# Mutations in a minibinder designed against a Streptomyces DUF7848 protein

The starting design was a 67-residue minibinder modelled against a DUF7848 domain-containing protein from Streptomyces.

Target sequence: MMGTDYRPREHTIAPNREPDAEPITRSMECMACGATSPVSEGHVEPQDWILGHIRGFPAHLDYREHVTLPYRVRPGQWL

Starting binder: LRIERNVTVLVKAEDLSEEEMERVAEKIAEDLKELGLDGNIIPIFDSGYRVTINENGEITLEKIPPD

Computed backbone of the complex, before any changes:
């Protein structure tokens, strides 16, 4: 059975900026002990959390930043 | 001090084939690299698929169980 004989569609791929899009969120995880920061929409709050955590645990120097962000893909015109 | 980044991208899309999902994932990774938000990029499509792009550029498509 032959497939559909389409020209490829040009998809629009971009950050989701619709009013109901999920916000961009960030958190930090300490890889030495597994402690995590609160989830935040700002850049500064997780970085401040790291500074506070290091004051209590100066040897904890490996962290993972978890970022979640929304994207939207829409079908484009047929090429 | 070392900070590694995992970027989970929640992709709202319609009727993408597996091949189309792979191309979209590649484009998203390129966009994020250009914006300086690079790291381990994990697109998750609302169809229930997760895409992983390893250091060698190999793409793995994995269906995520519901829940």
């Amino acid at each position: 059975m032959m497939g559909t004989d389409y020209r490829p569609r040009e998809h629009t791929i971009a950050p989701n900026r619709e009013p109901d899009a999920e916000p961009i969120t960030r958190s930090m995880e300490c890889m030495a002990c597994g402690a995590t920061s609160p989830v935040s929409e700002g850049h500064v709050e997780p970085q401040d959390w790291i500074l506070g955590h290091i004051r209590g645990f100066p040897a904890h120097l490996d962290y993972r930043e978890h970022v979640t962000l929304p994207y939207r893909v829409r079908p484009g015109q047929w090429l | 001090l070392r900070i590694e980044r995992n970027v989970t991208v929640l992709v709202k899309a319609e009727d993408l084939s597996e091949e189309e999902m792979e191309r979209v994932a590649e484009k998203i990774a390129e966009d994020l690299k250009e914006l300086g938000l690079d790291g381990n990029i994990i697109p998750i499509f609302d169809s229930g698929y997760r895409v992983t792009i390893n250091e060698n550029g190999e793409i793995t498509l994995e269906k995520i169980p519901p829940d």

The binder's first strand paired with the target's backbone from L61 to V73. Along it, binder E4, R5 and K12 formed salt bridges with target R64, E65 and E18, respectively. The binder's first helix covered target H11, I13, L69, Y71 and V73.

All structures and binding effects described here were computed, and none is an experimental finding. Each step mutated the binder and was compared with the parent sequence, the best design up to that point.

## Step 1: V7→M and E14→A

V7 lay against target V67 and L69, and E14 formed a salt bridge with target R72. The modelled interface was essentially unchanged, and the parent sequence stayed. M7 kept both contacts, while A14 only grazed target V73. The salt bridge and binder K12's backbone hydrogen bond to target R72 were lost, suggesting that neither was essential.

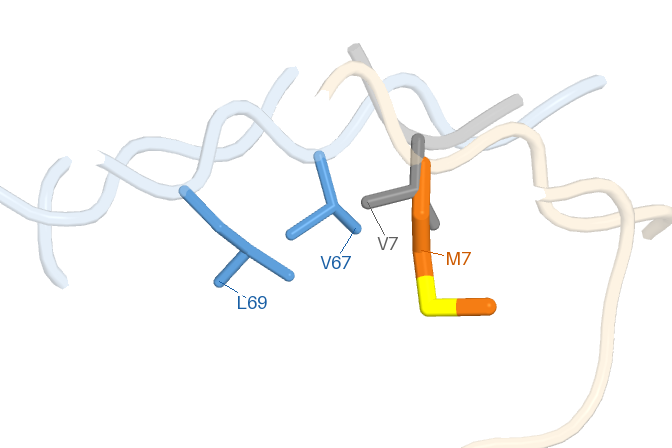
V7→M beside target V67 and L69, with the old side chain gray, the new one orange and target residues blue. Only one of the repeated predictions is pictured each time, with dashes for its possible hydrogen bonds; the text goes by what most predictions agree on, which may be fewer bonds.

## Step 2: I28→Y and D31→L

I28 rested on target I13 and Y71, whereas D31 had no stable contact. The modelled interface deteriorated sharply, and both mutations were dropped. The binder shifted, Y28 scarcely reached target I13, and L31 found no partner. Tyrosine may have been too bulky for the space isoleucine filled.

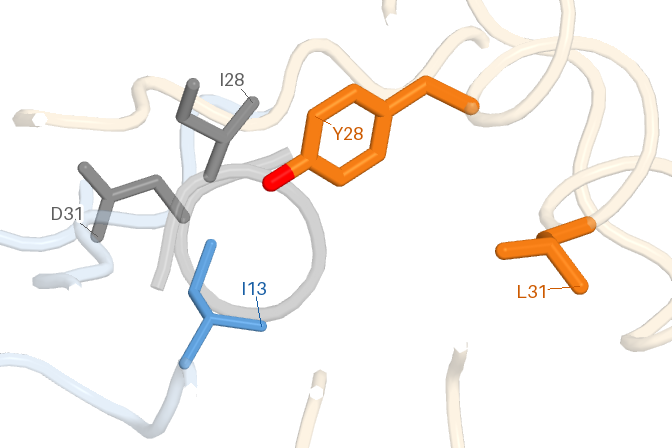
I28→Y and D31→L near target I13, with the old binder overlaid on the new pose.

## Step 3: L1→Q and V9→T

L1 touched target L61 and Y63, and V9 touched target Y71. Predicted binding held level, so the parent sequence was retained. Q1 kept the same partners, and T9 contacted target L69 and Y71, although binder V7 lost L69. Polar side chains of similar size seemed tolerable here.

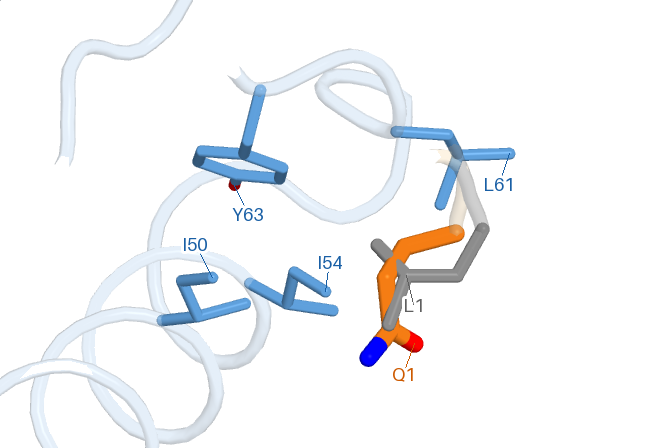
L1→Q with target I50, I54, L61 and Y63.

## Step 4: K12→Q and A13→K

Besides its salt bridge to target E18, K12 made backbone hydrogen bonds to target Y71, R72 and V73. A13 brushed the last two. The variant was a poorer predicted binder and was set aside. Q12 hydrogen-bonded to target N16 and R72, and K13 leaned on V73, but the E18 bridge, the backbone pairing with V73 and binder E14's bridge disappeared. This end of the strand had probably loosened.

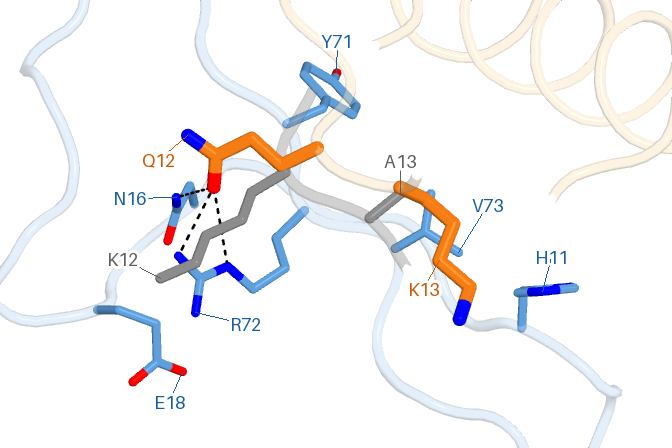
K12→Q and A13→K with target H11, N16, E18, Y71, R72 and V73.

## Step 5: L16→E and E20→R

Both original residues sat against target H11. By the model, the variant was less likely to bind, and it was discarded. R20 hydrogen-bonded to H11, but E16 made no lasting contact. The new bond may not have compensated for losing leucine's nonpolar packing.

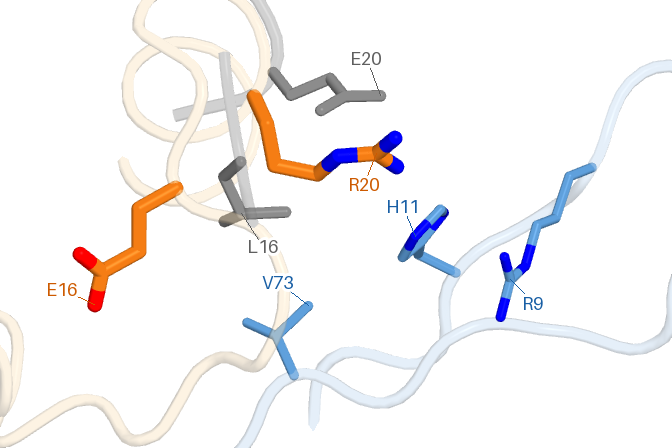
L16→E and E20→R with target R9, H11 and V73.

## Step 6: N6→Y and E14→W

N6 lay against target R64 and paired with the backbone of E65 and V67, while E14 bridged to target R72. The mutations were predicted to destabilize the complex severely and were rejected. The model could not place the binder reliably. Since alanine had been tolerated at position 14, added bulk at either site was a likelier cause than the missing bridge.

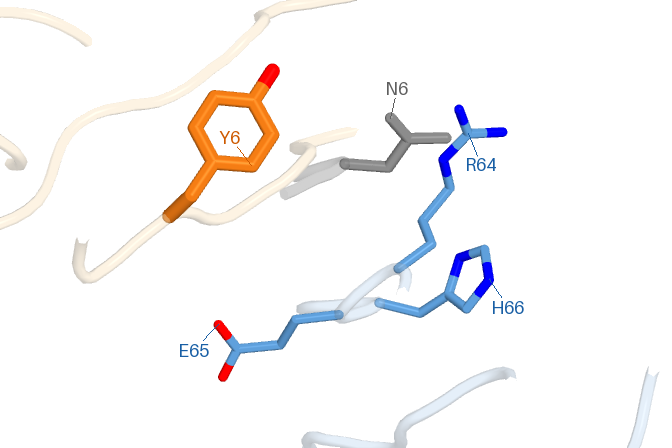
N6→Y overlaid on the parent's pose, with target R64, E65 and H66.

## Step 7: R5→Q and V9→I

R5 formed a salt bridge with target E65 and touched V67, and V9 met target Y71. The modelled interface deteriorated, leaving the parent sequence in place. Q5 kept only a hydrogen bond to E65, while I9 touched target L69 and Y71. Losing the charge pair was a plausible cause, though the larger I9 could have contributed.

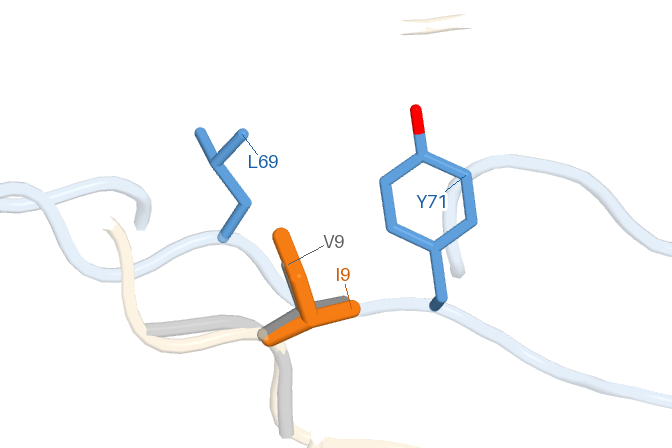
V9→I with target L69 and Y71.

## Step 8: R2→D and L10→W

R2 paired with the backbone of target L61 and Y63. L10 did likewise with target L69 and Y71, and also touched E22 and T68. The variant was about as likely to bind, by the model, and was not adopted. D2 sat near the like-charged target D62, W10 lost leucine's packing, and binder V11 lost target V73. The backbone bonds survived, however, and probably mattered more.

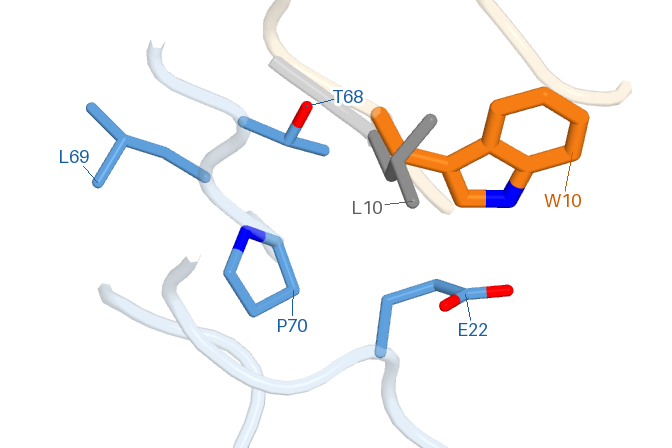
L10→W with target E22, T68, L69 and P70.

## Step 9: R5→E and V24→K

R5 bridged to target E65, and V24 nestled against target I13 and V73. This variant was a far poorer predicted binder and went no further. No reliable bound arrangement emerged. Glutamate could have repelled E65, and lysine could have forced a charge into a hydrophobic contact.

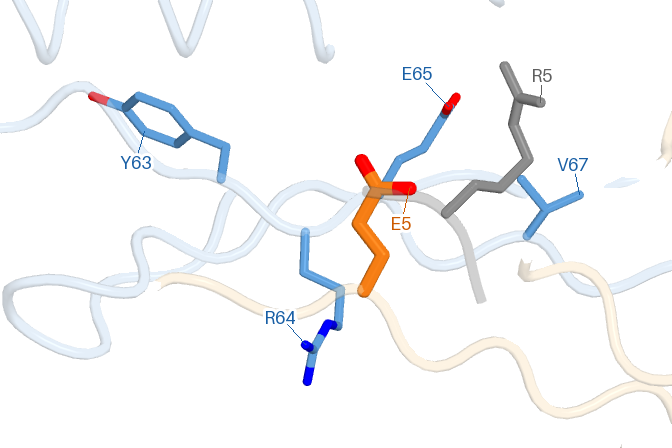
R5→E overlaid on the parent's pose, with target Y63, R64, E65 and V67.

## Step 10: T8→Y and L16→H

T8 paired with the backbone of target V67 and L69, and L16 touched target H11. Binding became much less likely, by the model, and the parent sequence stood. Y8 kept the pairing and added packing and a hydrogen bond with target H66. H16 had no stable partner, however, and binder V7 and E20 lost target V67 and H11, respectively. These losses may have outweighed the gain.

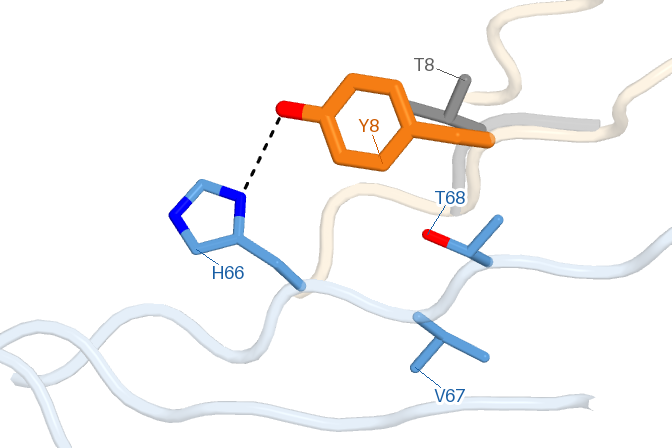
T8→Y with target H66, V67 and T68.

## Step 11: E4→S and D67→Q

E4 bridged to target R64 and paired with the backbone of Y63 and E65. D67, the binder's last residue, had no stable contact. The modelled interface improved, and the variant became the parent sequence. S4 preserved the pairing and hydrogen-bonded to R64, while Q67 stayed unengaged. A charge at position 4 thus seemed unnecessary, although the contacts did not explain the gain.

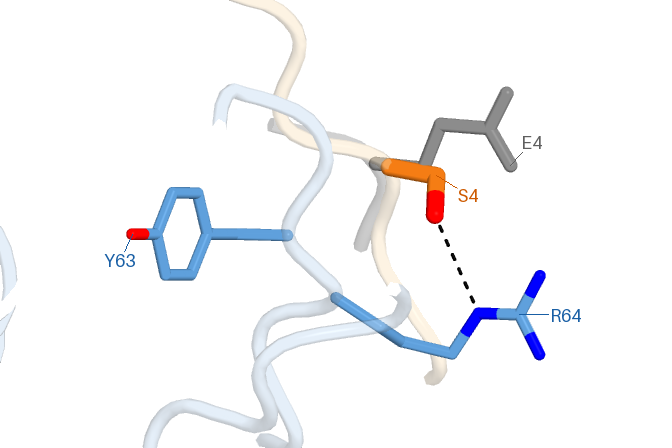
E4→S with target Y63 and R64.

## Step 12: I42→S and I64→L

Neither I42, in the binder's second strand, nor I64, in a loop, consistently touched the target. The pair was predicted to stabilize the complex and was carried forward. The new residues made no stable contact either, so any benefit was presumably indirect, perhaps through the binder's own fold.

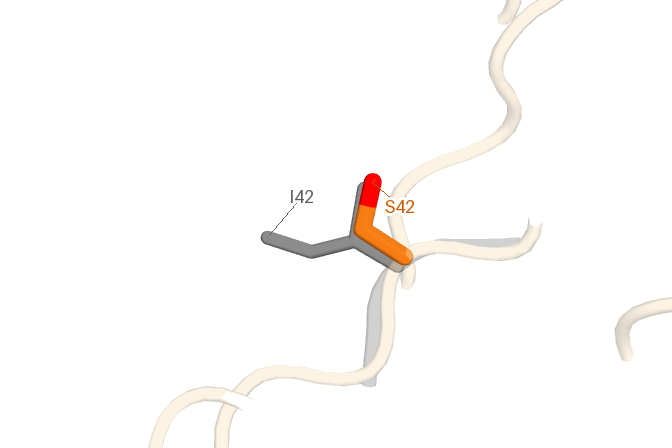
I42→S, with no target residue near enough to draw.

## Step 13: D31→H and L35→Q

D31 now grazed target I13 and Y71, and L35 had no stable contact. The predicted complex was about as stable as before, and neither mutation was kept. H31 packed against Y71 and hydrogen-bonded to it, while Q35 found no partner. Binder E20 gained a salt bridge to target R9 and binder V24 reached target H11, but binder V9 lost target L69. Why these additions brought no net gain was unclear.

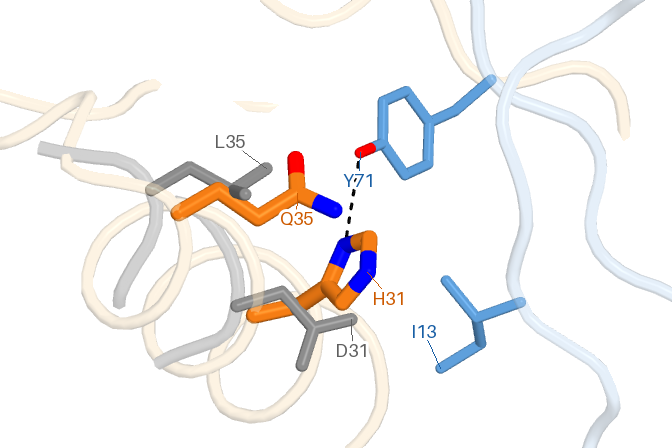
D31→H and L35→Q with target I13 and Y71.

## Step 14: K12→E and D31→A

K12 bridged to target E18 and paired with the target strand, while D31 lightly touched target I13 and Y71. The mutations were predicted to destabilize the complex greatly and were abandoned. The binder had no dependable placement. Repulsion from E18 was plausible, consistent with the decline when step 4 removed the lysine.

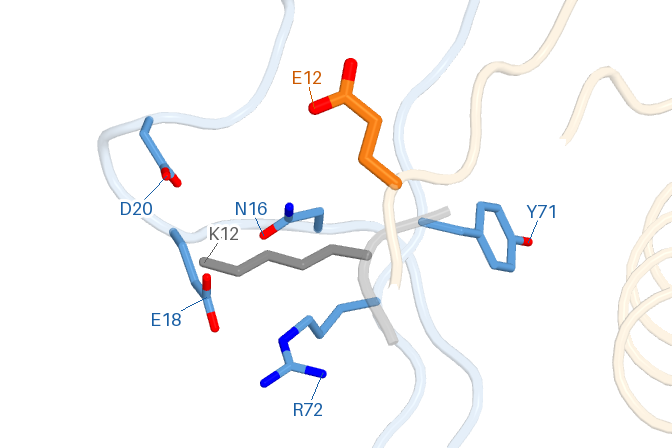
K12→E overlaid on the parent's pose, with target N16, E18, D20, Y71 and R72.

## Step 15: R5→A and L16→F

R5 engaged target E65 and V67, and L16 rested on target H11. A poorer predicted binder resulted, so the parent sequence remained. A5 hardly reached E65, whereas F16 contacted target H11 and V73. The binder shifted, gaining contacts with target H66 but losing the salt bridge to target E18. The missing arginine or the larger ring could have displaced it.

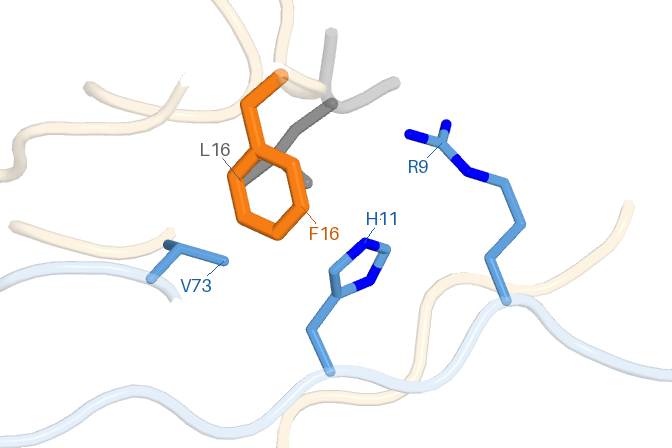
L16→F with target R9, H11 and V73.

## Step 16: E22→I and D31→H

Binder E22 had no stable contact, and D31 skimmed target I13 and Y71. The variant was a better predicted binder and replaced the parent sequence. I22 stayed clear of the target, while H31 packed against target P15 and Y71 and hydrogen-bonded to Y71. Binder L32 also reached Y71, and binder N6 reached target H66. This fuller packing may have helped, but histidine had brought no gain alongside L35→Q, so it could not be credited alone.

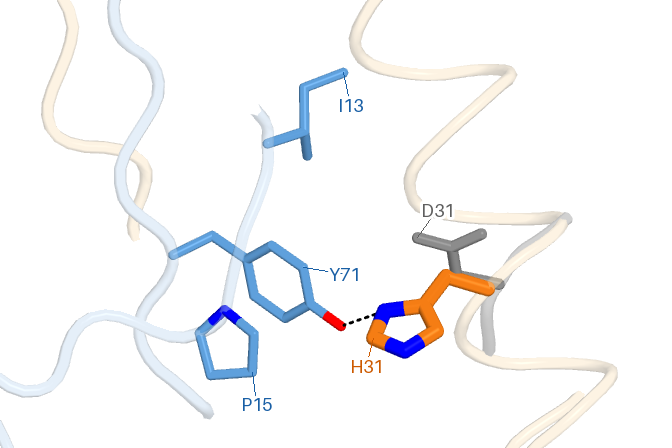
D31→H with target I13, P15 and Y71.

## The final design and the target's preferences

The best design overall came from step 16 and carried E4→S, E22→I, D31→H, I42→S, I64→L and D67→Q. It was a far better predicted binder than the start, with a confidently modelled interface.

Final binder: LRISRNVTVLVKAEDLSEEEMIRVAEKIAEHLKELGLDGNISPIFDSGYRVTINENGEITLEKLPPQ

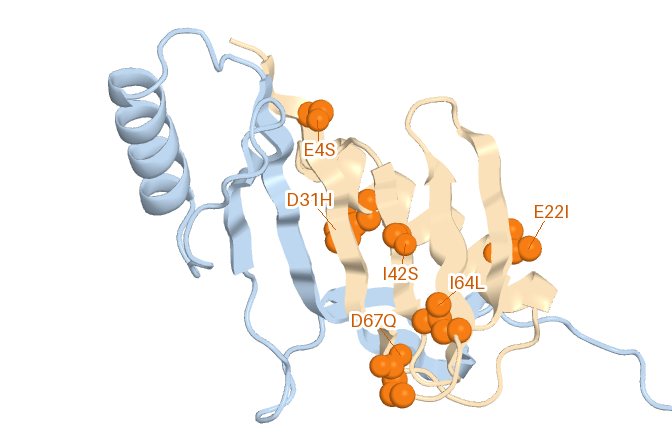
The final complex, with the target pale blue, the binder pale orange and side chains differing from the start as orange spheres.

Because mutations came in pairs, individual preferences remained inferences. The predictions favored a binder strand paired with target L61 to V73 through the even positions from 2 to 12. Positive side chains suited both ends, with R5 facing target E65 and K12 facing target E18. Serine sufficed opposite target R64, and binder positions 1, 2, 10 and 14 tolerated some change.

The predictions also favored aliphatic side chains at binder positions 24 and 28, over target I13, Y71 and V73, and leucine at 16, against target H11. Histidine at 31 fitted beside target P15 and Y71. They argued against losing the positive charge at 5 or 12, especially by reversing it, against replacing L16, and against lysine at 24 or tyrosine at 6, 8 or 28.